# Minibinder design against an Achromobacter HPt domain-containing protein

Target sequence: MTPALRHERRTRTITELTCADPARIRTLAHAFIKANDIDLQRLRLLHARDDRAALRHLAHRIKGAAQMTGDAQLSRLCSVLSHACMDPDNHDLSLDAVVAQLDLALQEFGKSCKQMADEVVSR

Starting minibinder: MSRRIRRLLRRLRRAVEDGDFDEFMEAFEEVFGSDEPLSREEFEDVEDYLAYYVPFALTVYFQAERIEKADDPEEAAELLEDLKGRVRRFFS

Co-folded model of the target and the binder:
């Protein structure tokens, strides 16, 4: 699925959850933006410190929000990260690769929410 | 939808409007159960905890209002079941 298609699905979900109310779309999108910025900062910090227990907890937190909005990509990546953190010494999964994929997906999600909030204001 | 559920949904919405997270969680548990997967101790600070829960609380707020305003009892019941599904997924 392309980034544009993921953006459209995220927009549809937020629009449905808010009954298409522009002010509510902005409010919910800004709440997701704030949470996403915190999650990105923590992902990078915890990975740099190789704190696998904390990374697993972070993956669970992000997965909750992703499942609530029906974001299959984020949910899948969070599950893969959690599993990678449970494998002692990284035997079957590359933690670096999974973190990099989740980092990119979180950046894309944040951009989607920012576009969503801007599109409502501009219109 | 029962009168008890309508009162609890109004309590939830009022708690969000007041910024009263403890009251929100109390009313929430009565409607949806208490299967919270993460405790406050698992977060590094209050801002981290709120960032996790604020989008969830807003979603619950907007959907609770939609349920309360639905004229068709079947629609209200479907919306409530959908919201319960989202809540279950959030905590899974």
């Amino acid at each position: 699925m392309t980034p544009a298609l993921r953006h459209e699905r995220r927009t549809r979900t937020i629009t449905e959850l808010t009954c298409a109310d522009p002010a509510r779309i902005r409010t919910l999108a800004h709440a997701f933006i704030k949470a996403n910025d915190i999650d990105l900062q923590r992902l990078r910090l915890l990975h740099a410190r190789d704190d696998r227990a904390a990374l697993r907890h972070l993956a669970h937190r992000i997965k909750g929000a992703a499942q609530m909005t029906g974001d299959a990509q984020l949910s899948r990546l969070c599950s893969v990260l959690s599993h990678a953190c449970m494998d002692p010494d990284n035997h079957d999964l590359s933690l670096d690769a999974v973190v990099a994929q989740l980092d990119l997906a979180l950046q894309e999600f944040g951009k989607s929410c920012k576009q969503m909030a801007d599109e409502v204001v501009s219109r | 939808m029962s009168r008890r559920i309508r009162r609890l949904l109004r309590r939830l919405r009022r708690a969000v409007e007041d910024g009263d997270f403890d009251e929100f969680m109390e009313a929430f548990e009565e409607v949806f159960g208490s299967d919270e997967p993460l405790s406050r101790e698992e977060f590094e600070d209050v801002e981290d905890y709120l960032a996790y829960y604020v989008p969830f609380a807003l979603t619950v707020y907007f959907q609770a209002e939609r349920i309360e305003k639905a004229d068709d009892p079947e629609e209200a019941a479907e919306l409530l079941e959908d919201l319960k599904g989202r809540v279950r997924r959030f905590f899974s």

The site was largely helical, with a hydrophobic stretch around target L17, L28, F32 and M68, and the arginines R24, R42 and R61 around it. The binder met it with helix 3, the preceding loop and the end of helix 4. All structures and effects on binding here are a model's estimates, and none was measured.

## Along helix 3

The first candidate carried D48E. Binder D48 lay against target R42 and formed salt bridges with R42 and R61. The predicted binding call was an improvement on the starting design. E48 kept the same partners, so the contacts did not explain the gain, though a longer acid may reach the arginines more comfortably. This became the current lead.

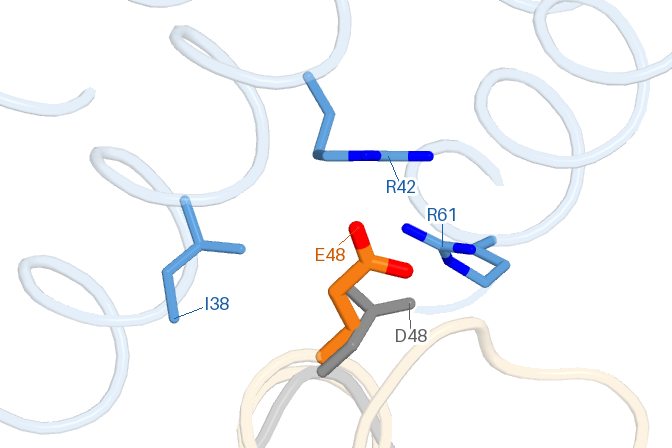
D48E beside target I38, R42 and R61, with the old side chain in gray, the new one in orange and target residues in blue. Throughout, dashed lines are the polar contacts of just the one model drawn; the text counts only contacts that most of the models share.

The next candidate combined A27L, T59V and F62Y. Binder A27 had no lasting target contact, T59 touched target L17 and M68, and F62 rested on T18 and R24. The model flagged it as probably tighter than the current lead. V59 added target L28 to its partners, Y62 kept those of the phenylalanine, and L27 stayed out of contact. Replacing a hydroxyl with a methyl at 59 plausibly suited the hydrophobic surroundings, but no change was tested alone. All three were carried forward.

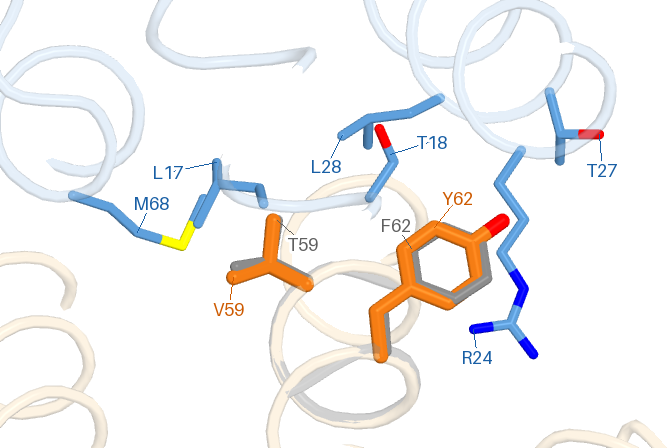
F62Y and T59V among target L17, T18, R24, T27, L28 and M68.

L58R and R86K came together. Binder L58 sat on target T27 and L28, while R86 touched L17 and hydrogen-bonded to the M68 backbone. According to the structural model, the pair greatly decreased binding. R58 reached only T27, K86 merely grazed L17, and several distant contacts with target R61 disappeared. A charge beside L28 or the lost hydrogen bond could have been responsible. Neither change was kept.

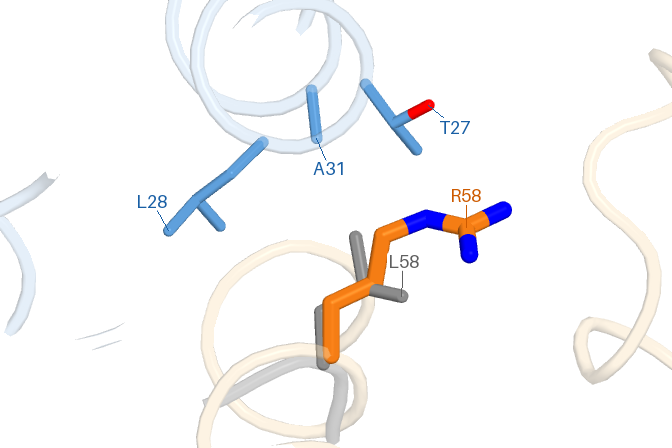
L58R near target T27, L28 and A31.

## The loop before helix 3

E36N altered a binder loop residue with no stable target contact. After this change, the predicted affinity was far lower than the current lead's. N36 made no steady contact either, leaving the loss unexplained, and E36 stayed.

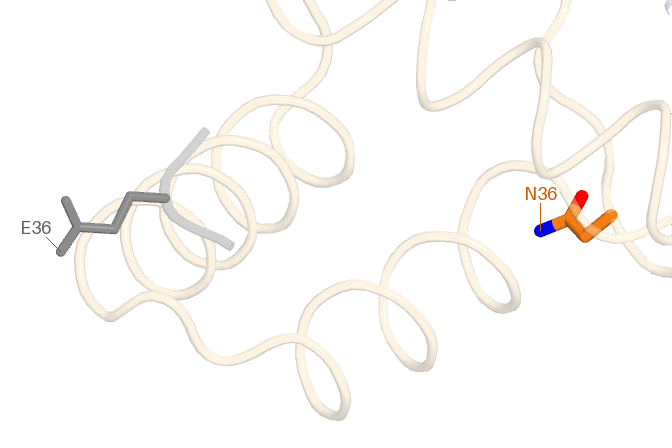
E36N, with the old binder laid onto the new pose and no target residue close enough to draw.

E42K and E44K reversed two loop charges. Binder E42 brushed target H57 and R61, and E44 formed a salt bridge with target R42. Within the binder, these changes sharply decreased the modelled affinity. K42 had no steady partner, K44 hardly reached target R42, and other contacts with R42, R61 and Q67 fell away. The lysines were probably repelled by this basic patch, and the candidate was dropped.

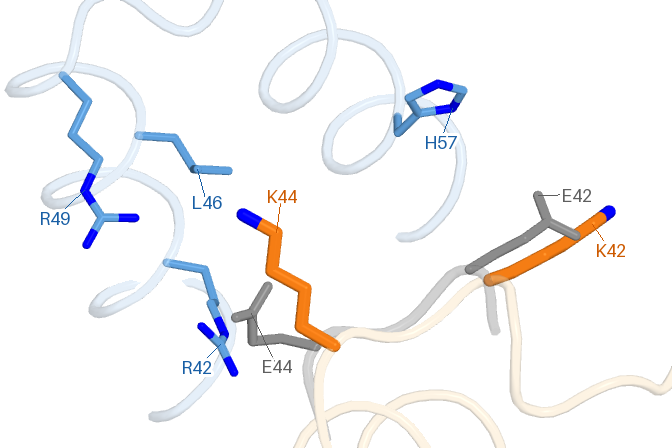
E44K and E42K near target R42, L46, R49 and H57.

## The helical face and its surroundings

A51L, P55M and R66N replaced binder residues that touched target A35, the A31/F32 pair and C19, respectively. The computed call was much weaker binding than the current lead. The model could not place the binder reliably, so no new contacts could be read. Larger side chains at 51 and 55 may have crowded the target helix, although R66N could also have contributed. The changes were discarded.

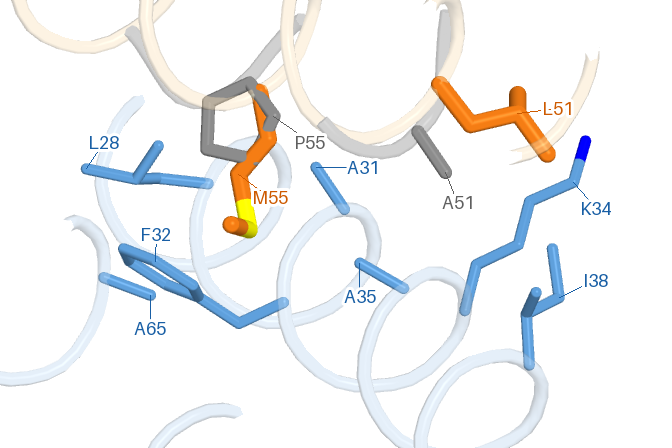
P55M and A51L near target A31, F32, A35 and I38.

Another candidate joined E47D, E48Y and F90R. In the current lead, binder E47 and E48 both touched target I38, E48 also paired with R42 and R61, and F90 covered G64, A65 and M68. It was flagged as probably far looser and was not kept. D47 gained a salt bridge with target R42, but Y48 could only lean against the arginines, and R90 lost A65. The binder loop also lost contacts with R61. Removing the acid at 48 and putting a charge on a nonpolar surface were both plausible costs.

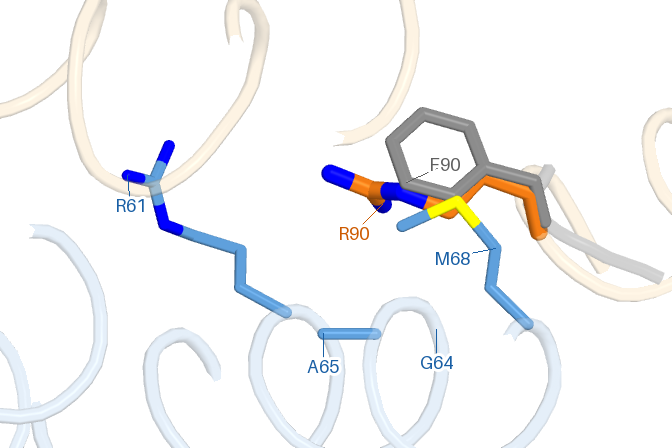
F90R beside target R61, G64, A65 and M68.

F21V changed a residue in binder helix 2 with no regular target partner. According to the model, it decreased binding, and F21 was retained. V21 also stayed out of contact, so any effect was presumably indirect, perhaps through the binder's own packing.

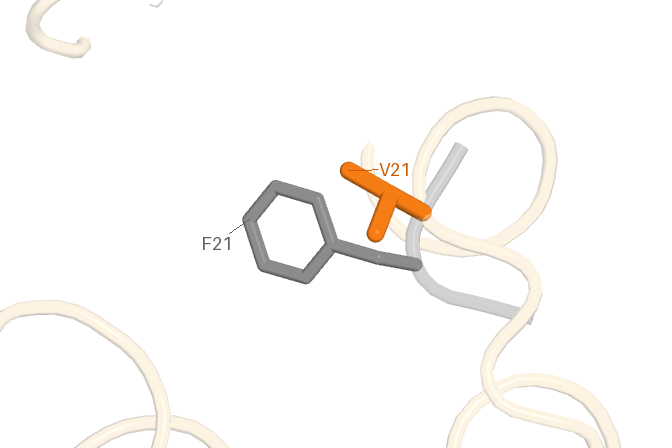
F21V, with no target residue close enough to draw.

## Around target R61 and M68

F43Q and Y52R replaced two binder aromatics that lay against target R61. After these changes, the expected affinity was far lower. Neither new residue held a target contact, and binder E48 lost its salt bridge with R61. The rings probably gave that arginine a surface to rest on, whereas R52 brought a like charge. Both aromatics stayed.

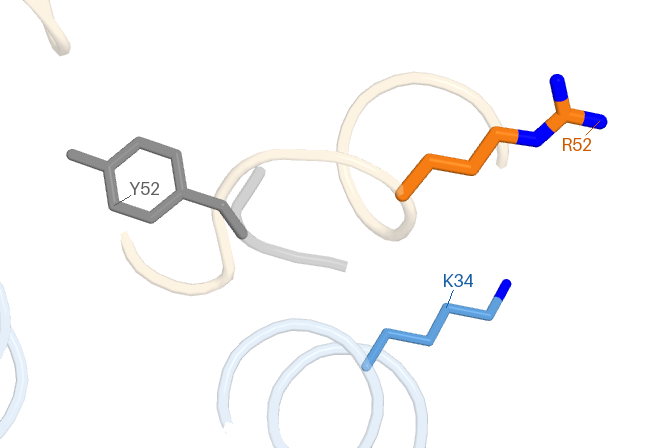
Y52R with target K34, the old binder laid onto the new pose.

L38P was paired with F56L. Binder L38 touched target H60 and R61, and F56 touched M68. These changes increased the predicted affinity. Yet P38 made no steady contact, L56 only skimmed M68, and binder R86 and R89 lost hydrogen bonds to the target backbone. The contacts did not account for the gain, though proline may have stiffened the loop. This candidate became the current lead.

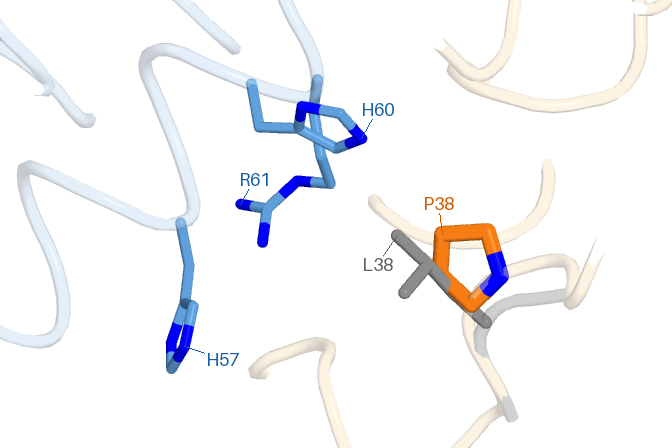
L38P near target H57, H60 and R61.

F90L followed, at a binder residue that now rested on target G64 and M68. The predicted call was weaker binding, so F90 remained. L90 touched the same residues, but a flat ring may cover the surface over a glycine better than a branched side chain does.

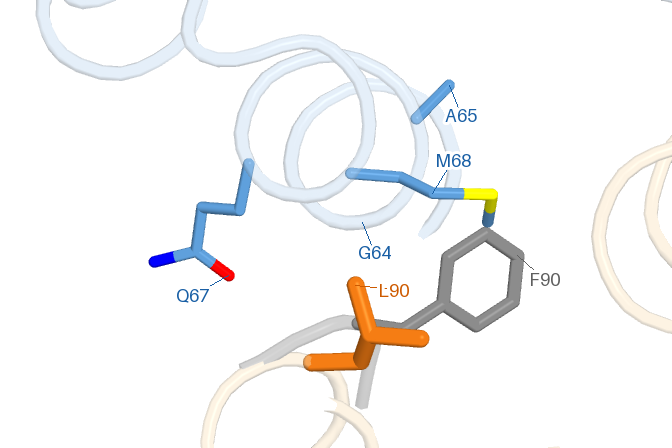
F90L beside target G64, A65, Q67 and M68.

## The L28 patch and the periphery

E48A, Y52I and L58I were made together. Binder E48 touched target I38 and paired with R42 and R61, Y52 lay on R61, and L58 lay on T27 and L28. The model flagged the candidate as probably far looser than the current lead, and it was set aside. A48 kept only I38, I52 still met R61, and I58 kept only L28. Contacts shifted elsewhere too, with binder A51 moving from target A35 to K34. The missing salt bridges were a likely cost, though they were not isolated.

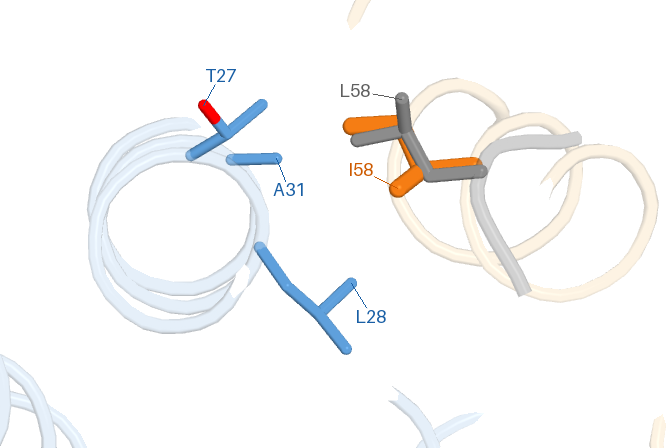
L58I near target T27, L28 and A31.

The next candidate held L58Q, Y62L and R86H. Binder L58 touched target T27 and L28, Y62 touched T18 and R24, and R86 touched L17. According to the model, binding decreased. L62 and H86 kept those partners and binder S92 gained a hydrogen bond to target Q67, but Q58 made only glancing contact. As with arginine, a polar residue at 58 may have suited L28 poorly, although the other changes could have shared the cost. None was kept.

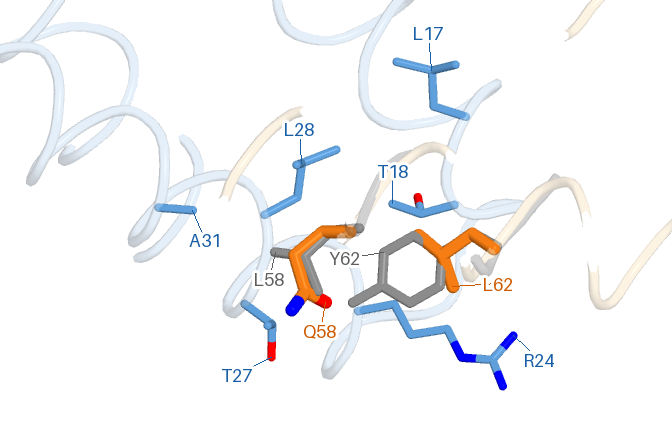
Y62L and L58Q near target T18, R24, T27 and L28.

L58I was then tried alone, again replacing the binder leucine on target T27 and L28. After this change, the computed affinity was about the same, and the current lead stood. I58 lost T27 but held L28, suggesting that hydrophobic contact with L28 mattered more. It also pointed to E48A, Y52I or both as the source of the earlier large loss.

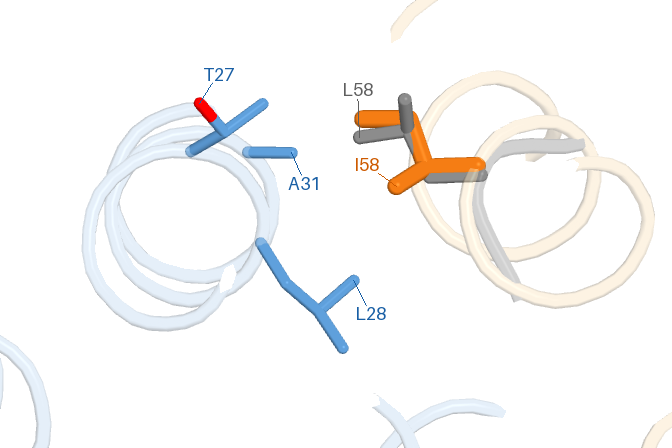
L58I beside target T27, L28 and A31.

M25L, V54M and D82A formed another candidate. Binder M25 and D82 had no steady target partners, and V54 just reached target A31. The changes did not appreciably alter the predicted affinity and were not adopted. M54 settled against A31 while L25 and A82 stayed out of contact, so that extra packing brought no evident benefit.

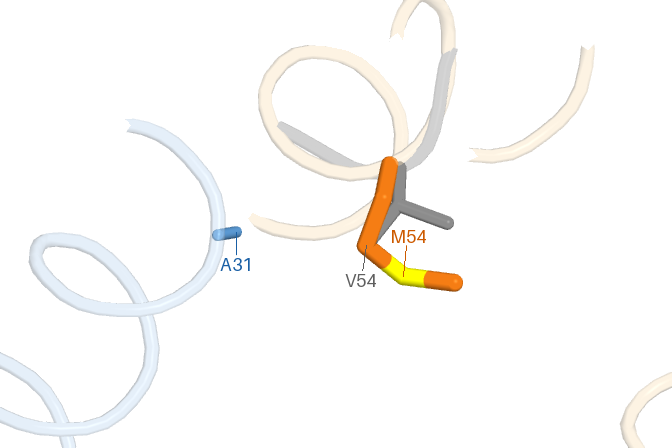
V54M beside target A31.

D35V changed a binder loop residue that held no target contact. The modelled call was essentially unchanged binding, and D35 stayed. V35 had no steady partner either, consistent with a tolerant position outside the interface.

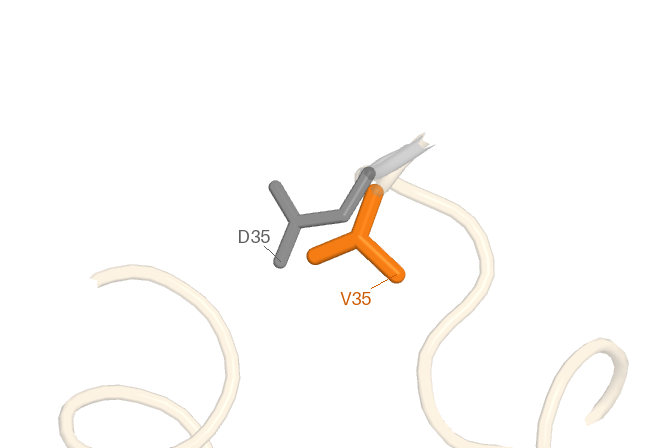
D35V, with no target residue close enough to draw.

## The whole interface

The best design carried A27L, L38P, D48E, F56L, T59V and F62Y. It was predicted to bind far better than the start, with a confidently modelled interface.

Final sequence: MSRRIRRLLRRLRRAVEDGDFDEFMELFEEVFGSDEPPSREEFEDVEEYLAYYVPLALVVYYQAERIEKADDPEEAAELLEDLKGRVRRFFS

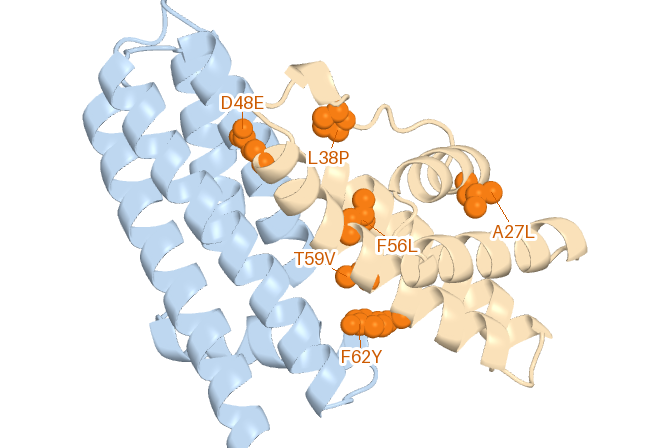
The final complex, with the target in pale blue, the binder in pale orange and side chains that differ from the start as orange spheres.

The predictions favored an acidic, aromatic binder surface facing target R42 and R61, with glutamate at 48, nearby acids at 42 and 44, and rings at 43 and 52. Along helix 3, they favored compact residues at 51 and 55, leucine or isoleucine at 58 against target L28, and valine at 59 among L17, L28 and M68. The best design also placed Y62 and E65 against target R24, while phenylalanine was preferred to leucine at binder position 90, over G64 and M68.

They argued against positive charges facing the target's arginines, polar residues at 58 and extra bulk at 51 and 55, although these lessons came from combined changes. They also favored keeping binder F21 and E36, which mattered in the model without any steady target contact.